# Side-chain swaps in a minibinder against a Bacteroidales prohead protease protein

The starting design was a 65-residue minibinder whose two helices lay against a prohead serine protease domain-containing protein from Bacteroidales. All structures and binding changes described here were predicted computationally, not observed in experiments.

Target sequence: MPKEAIISTPRLNSYGARVLTEGIDLTQYQKNPVLLYMHRRGRKEDMPIGIMENVRVEGDTLYGTPKFDDDTEDERNISKKWERGTLRMLSAGLDIMEWSEDPTLLVAGQTRPTVTKSKLIEVSVVDIGANDDALQVGLYHEGKLLTLAAGEESDHLPLLNLTVHEEKTEQPPNNNIKKNMEKILLKLGLAPNATEDEAVAAITKLQEDKAAMTLARITDAVDTAIKEKRLTPDKKEKYIVLGKNVGLDTLNTLLDDMQPAQKPLDLVRPAGGGTAPTATLTWDKATPEQLADLRDNNREEYARLYKEYFGFAPKFN

Starting binder sequence: MSRKRRGGSPEDQREYREFFEQMDRAFDKLYAWKDKNGSSPVTMDLFLDAEIQPLQRLLDFLRSF

Predicted starting complex, target first:
Amino acid sequence: MPKEAIISTPRLNSYGARVLTEGIDLTQYQKNPVLLYMHRRGRKEDMPIGIMENVRVEGDTLYGTPKFDDDTEDERNISKKWERGTLRMLSAGLDIMEWSEDPTLLVAGQTRPTVTKSKLIEVSVVDIGANDDALQVGLYHEGKLLTLAAGEESDHLPLLNLTVHEEKTEQPPNNNIKKNMEKILLKLGLAPNATEDEAVAAITKLQEDKAAMTLARITDAVDTAIKEKRLTPDKKEKYIVLGKNVGLDTLNTLLDDMQPAQKPLDLVRPAGGGTAPTATLTWDKATPEQLADLRDNNREEYARLYKEYFGFAPKFN
Amino acid sequence: MSRKRRGGSPEDQREYREFFEQMDRAFDKLYAWKDKNGSSPVTMDLFLDAEIQPLQRLLDFLRSF
């Protein structure tokens, strides 16, 4: 006969929180009572391994009876291990709806609030409980399983503490985000533990350096035009300001038109020696010369290639 | 009443993670492109222009937190 098992209790759980059984909404789960393995879902190999039957609250405890499918070797193996008692634990998958820091709802050792309203979305067989004293659960927000390190701040399940996080940041959000942040910080030439303020300062410095380089190129173009007597010296500042406002490429076009003995650059000049239209190009197939020509002479197409390759649109000076 | 700071919610952490994964991929693509195309003046000029874009997005994103 299938054995009834505990799905959830209000005991301290693996998050350092509690979930009130009376606050668990079962209505949606009862319509599709999937049984998973290890909270895994969304992939073909992670299809449900069965269903839960007789899901009900009795006292402060949520119970159910797992009914295993037997269509695959994995399902049969899990079912056999359940019968033997090698697998013996269920874990509730709960979507957090409300939580409370009310001291009357807290127990010793609790580090996060008590979840007072939640929605049961799945039940899993799990191979390892947390520690001897902690219930294994899967807490979700908006359909995504929360993975919270000990001591990690979270707006949806914050730490219970007497210290307010003000302007000082001690930890990045979580291990995956911390790892990605460290890679970006290293690319900026910063230490792996650099603060947000240090990253902002580094980015601001790079923007200032780019602006200074652009200004130097504008100034050189205007000075060259003055040296070649295409402008008078008294117009220097006017044309530097113009170049900052319209960009170096437009400024160069204007300055080139001031040389009656010199033809303007041929605006129909082909990229790659008269080849087909650039509509078939991608960033990685284009040569640097083709990309520079597009950047200078066809910003819409350059922006299309950039966005297609990098995933976001460039911002032009 | 909950204690909340930007950057800690599951919504914020999902947004943070997705953004940094996108930026990390963009930087990897940019550096791979730079390695493929060398250090000619044209390539370096494009690289600098292209590099500023994800850095500006990073700055804007951090200011929103």

Binder helix 1 ran past target I177, K183 and K187 and an aromatic patch including target F310 and F312, reaching target W283 near its end. Helix 2 met target P288, R295 and Y306, along with the helical stretch from target E196 to R217. Each trial was compared with the parent, the best design up to that point.

## 1. S9K

Swapping binder S9 for lysine left predicted binding unchanged, and the parent was kept. Neither side chain made steady contact with the target from this loop position, although the pose shifted.

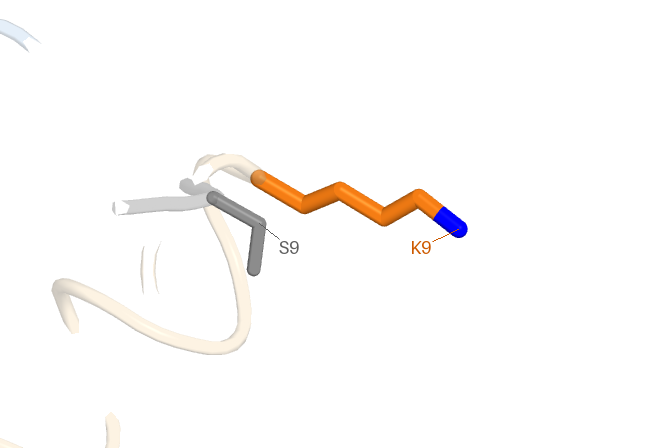
S9K with the old binder overlaid on the new pose, the old side chain gray and the new orange; target residues, blue in other close-ups, are too distant to appear. In every panel, a dashed line is a polar contact in that particular model; some don't hold up in repeat predictions, and the text doesn't count them.

## 2. Q13D

Predicted binding was essentially the same with Q13D, which was not retained. This helix 1 position traded packing against target P173 for packing and a hydrogen bond with target N174, apparently an even exchange.

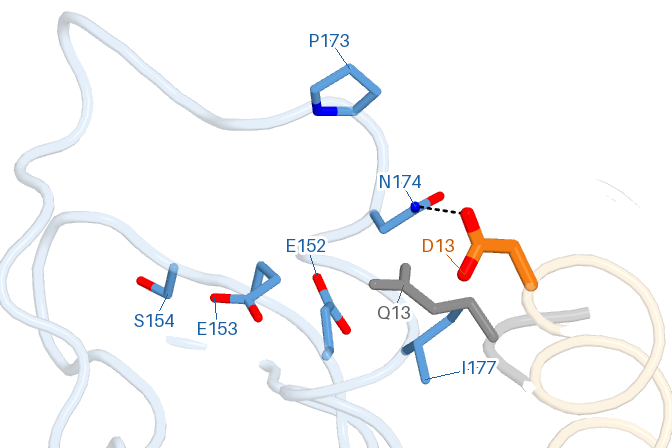
Q13D near target P173, N174 and I177.

## 3. Q53D

Q53D, in helix 2, improved predicted binding and became the parent. Glutamine had rested against target Y306, P314 and K315. Aspartate kept only the K315 contact, including the hydrogen bond to its backbone. A short acidic side chain may suit the neighborhood of this lysine, though no salt bridge appeared. The pose also shifted, bringing binder A50 against target F310.

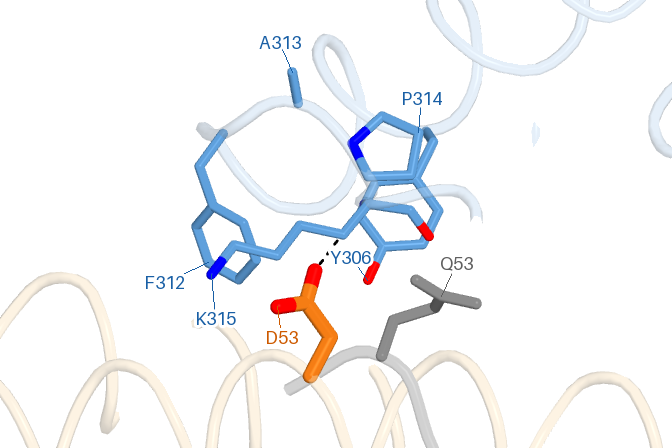
Q53D beside target Y306, P314 and K315.

## 4. L48Q

The L48Q variant was expected to be a much weaker binder and was dropped. The helix 2 leucine had lain against target K210, and a polar amide may be a poor partner for the lysine's hydrocarbon stem. The variant could not be placed reliably, so its contacts could not confirm this.

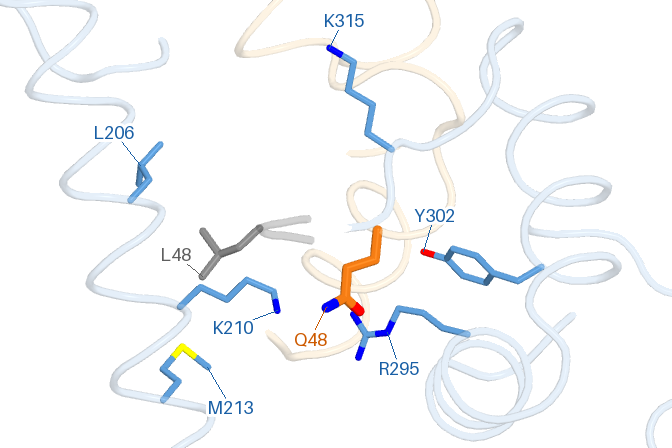
L48Q overlaid on the parent's pose, near target L206, K210 and M213.

## 5. R63N

Predicted binding was reduced by R63N, so arginine stayed. Near the end of helix 2, it had formed a salt bridge with target E196, which the shorter, neutral asparagine only grazed. Losing that charge pair probably outweighed gains elsewhere, including a salt bridge from binder D60 to target K315.

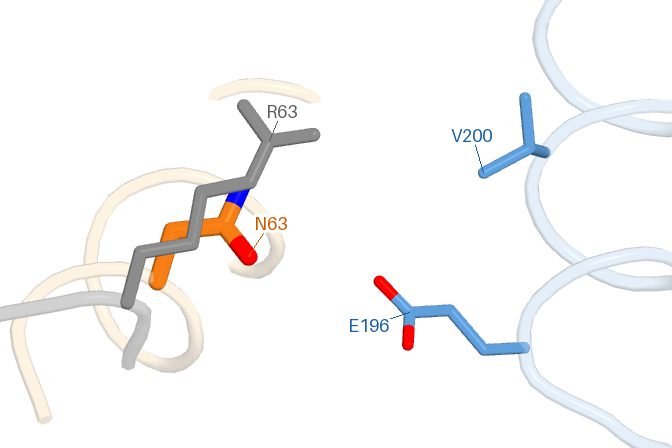
R63N with target E196 and V200.

## 6. D53F

Replacing binder D53 with phenylalanine reduced predicted binding, and aspartate was kept. The ring spread across target Y306, P314, K315 and F316, but the hydrogen bond to the K315 backbone disappeared and the pose moved. Broader packing seemingly could not replace aspartate's charge and hydrogen bonding.

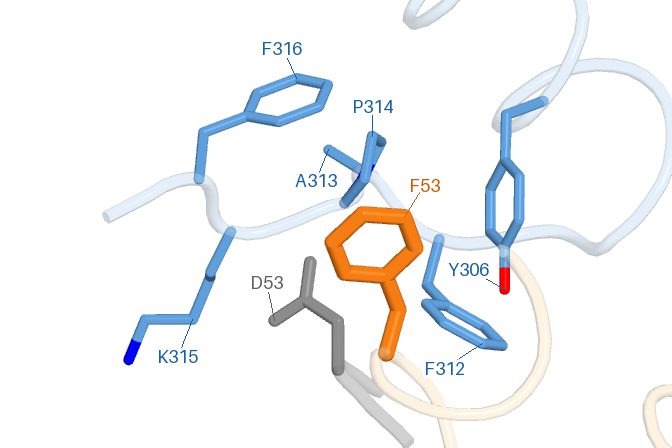
D53F among target Y306, P314, K315 and F316.

## 7. P54M and Q56W

Together, P54M and Q56W improved predicted binding, and both helix 2 swaps were carried forward. Methionine kept proline's contact with target F312 and also reached F310. Where glutamine had only brushed target I203, tryptophan covered V200, I203 and Q207 and hydrogen-bonded to Q207. In the shifted pose, binder D53 gained a hydrogen bond to target Y306. Fuller nonpolar packing and removal of a helical proline may both have helped, but neither swap was tested alone.

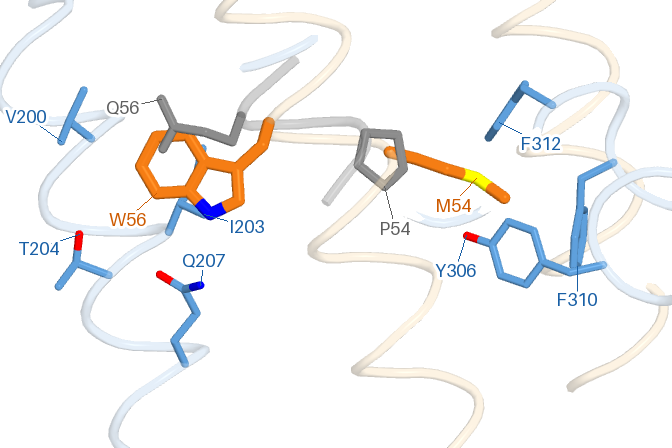
P54M and Q56W with target V200, I203, Q207, F310 and F312.

## 8. W33I and V42R

Combining W33I with V42R greatly reduced predicted binding, and neither was kept. In helix 1, tryptophan had packed against target W283 and L291, whereas isoleucine met target D284 and Y309. In helix 2, arginine gave up valine's contact with target P288 and formed salt bridges with target D249 and D293 as the pose shifted. The new charge pairs may not have repaid the lost nonpolar packing, though each swap's share was unresolved.

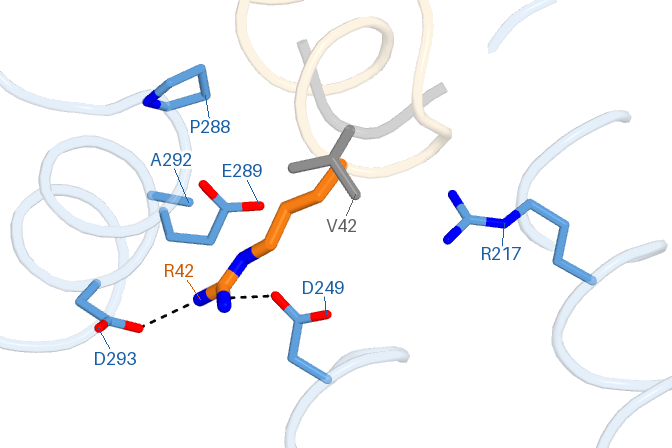
V42R near target D249, P288 and D293.

## 9. D49S

With D49S, predicted binding was unchanged, and the parent stood. The helix 2 aspartate had formed salt bridges with target K210 and R295. Serine hydrogen-bonded to both, suggesting that a neutral polar group was sufficient here.

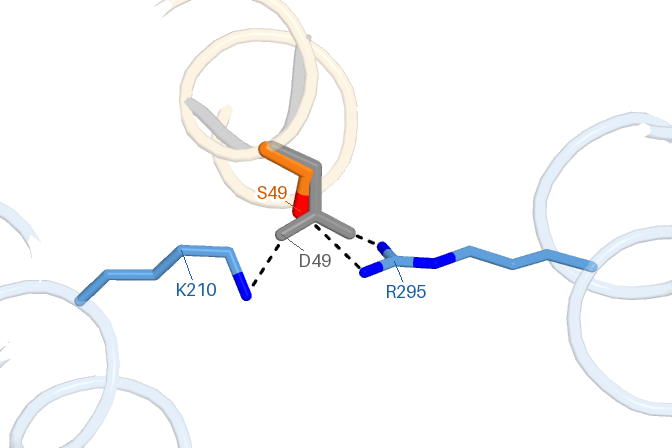
D49S with target K210 and R295.

## 10. K36R and A50D

The variant carrying K36R and A50D was expected to be a far weaker binder and was set aside. Arginine preserved the helix 1 salt bridge with target D284 but lost lysine's hydrogen bond to its backbone. In helix 2, the new aspartate stayed against target Y306 and bonded to the target K315 backbone, while binder D53 lost its hydrogen bonds to both. Binder D50 may have displaced D53, although the paired swaps left the cause uncertain.

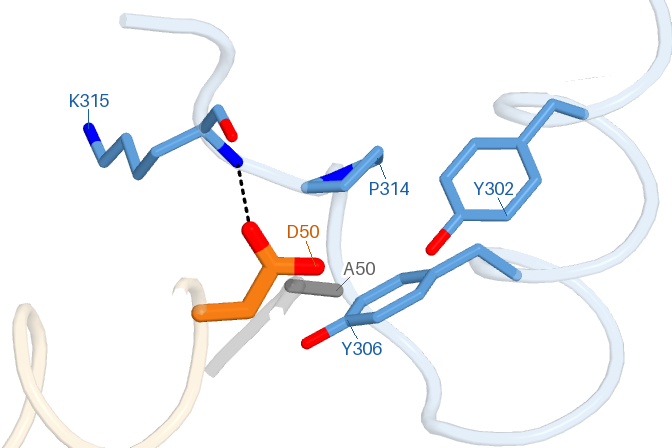
A50D beside target Y302, Y306 and K315.

## 11. F27H

F27H made no appreciable difference to predicted binding and was not adopted. Both rings leaned on target K187 from helix 1, so the more polar histidine apparently supplied similar packing.

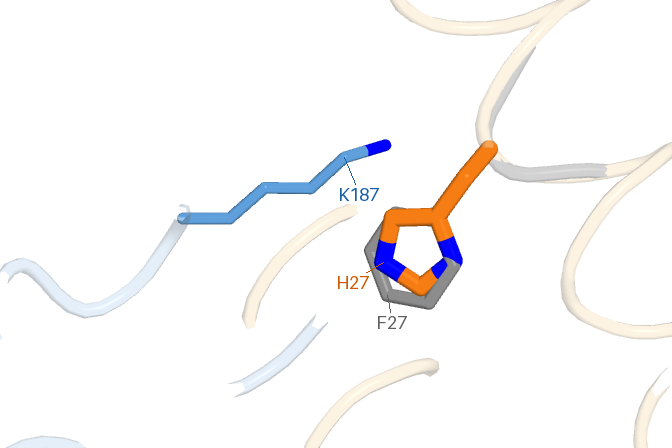
F27H beside target K187, with the old binder overlaid on the new pose.

## 12. Q22Y

Predicted binding held level after Q22Y, and glutamine remained. Tyrosine preserved the hydrogen bond from helix 1 to the target G311 backbone and added packing against target G311 and F312. The contacts did not explain why this brought no benefit.

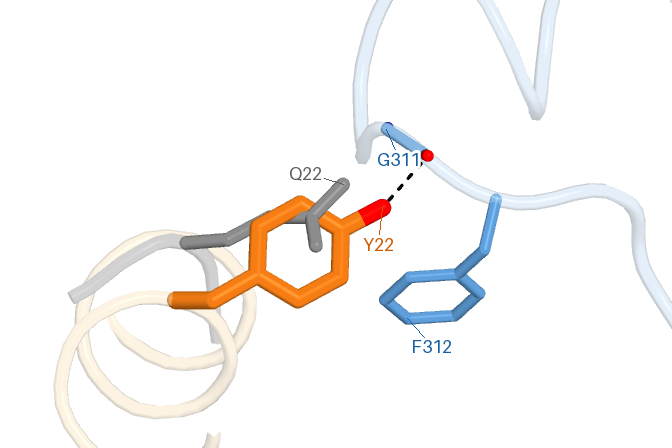
Q22Y with target G311 and F312.

## 13. T43V

The T43V variant was expected to bind about as well as the parent, which was retained. Threonine and valine are similar in shape, and both touched target P288 from helix 2, suggesting that the hydroxyl mattered little.

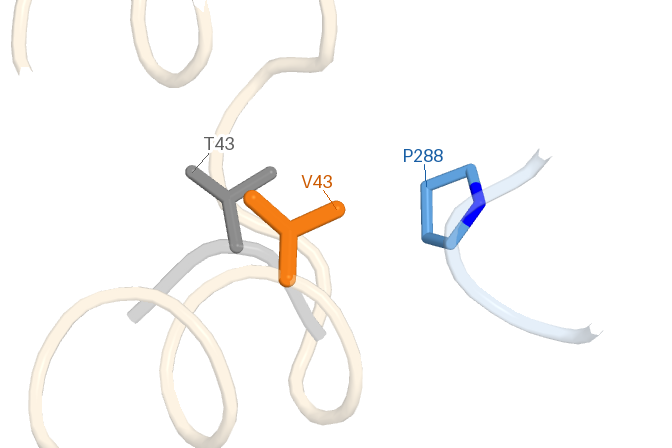
T43V next to target P288.

## 14. L58T

L58T was expected to give a stronger binder and became the parent. Both side chains contacted target I184 from helix 2. Nearby, binder L59 exchanged target E196 for M181, while binder D53 and D60 lost polar links to target K315. The smaller threonine may have let L59 settle against a more hydrophobic partner, but the contacts gave no clear explanation.

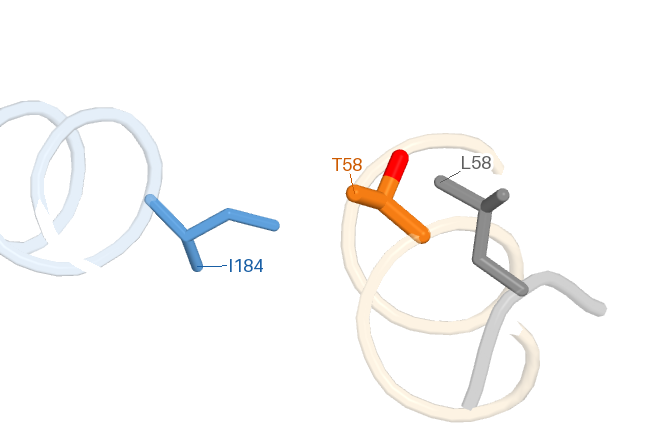
L58T next to target I184.

## 15. A50E

Predicted binding was sharply reduced by A50E, so alanine stayed. Glutamate kept the contact with target Y306 and added a hydrogen bond to target Y302. However, the pose shifted, and binder Y16, P41 and L62 lost contacts at distant sites. As with A50D, a larger, charged group may have fitted poorly beside these aromatic residues.

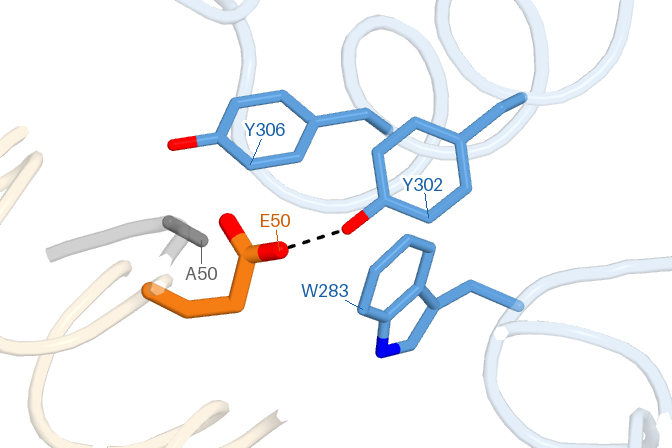
A50E among target W283, Y302 and Y306.

## 16. L30F and M54I

Pairing L30F with M54I strongly reduced predicted binding, and both were discarded. Phenylalanine retained leucine's contact from helix 1 to target F310. Isoleucine kept target F312 but lost F310, which binder K29 also left in the shifted pose. A bulkier ring, a shorter branched side chain, or both may have disturbed the fit at this patch.

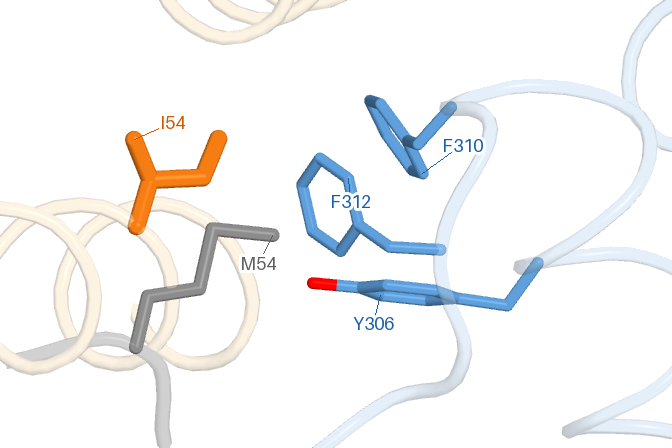
M54I near target Y306, F310 and F312.

## The best design and what the target favors

The best design came from trial 14 and carried Q53D, P54M, Q56W and L58T. It was expected to be a much stronger binder than the start, and its interface was modelled with confidence.

Final binder sequence: MSRKRRGGSPEDQREYREFFEQMDRAFDKLYAWKDKNGSSPVTMDLFLDAEIDMLWRTLDFLRSF

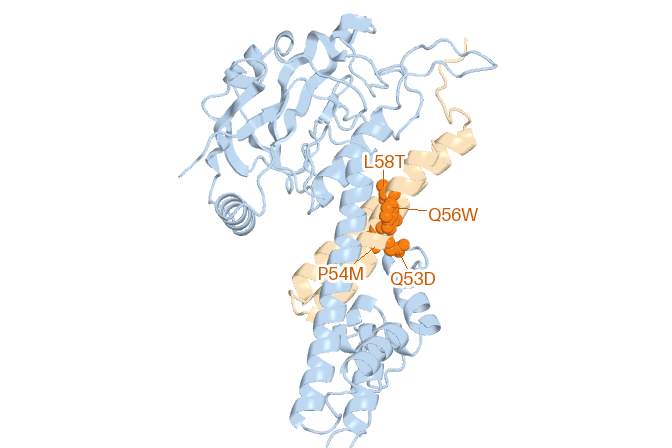
The whole final complex, with the target pale blue, the binder pale orange and side chains that differ from the start as orange spheres.

The predictions favored a binder with well-fitted nonpolar groups on both helices. Binder L30 and M54 met target F310, binder W33 and V42 covered target W283, L291 and P288, and binder W56 lay across target V200, I203 and Q207. These positions were varied only in pairs. Single swaps supported leucine at binder position 48 against target K210, a short acid at 53 near target Y306 and K315, threonine at 58 against target I184, and arginine at 63 opposite target E196. Binder positions 9, 13, 22, 27, 43 and 49 tolerated the alternatives tried.

The predictions argued against an acid in place of the small alanine at binder position 50, a polar amide at 48 or 63, and phenylalanine at 53. They also disfavored W33I with V42R, and L30F with M54I. Added salt bridges or hydrogen bonds did not rescue predicted binding when the surrounding fit was disturbed.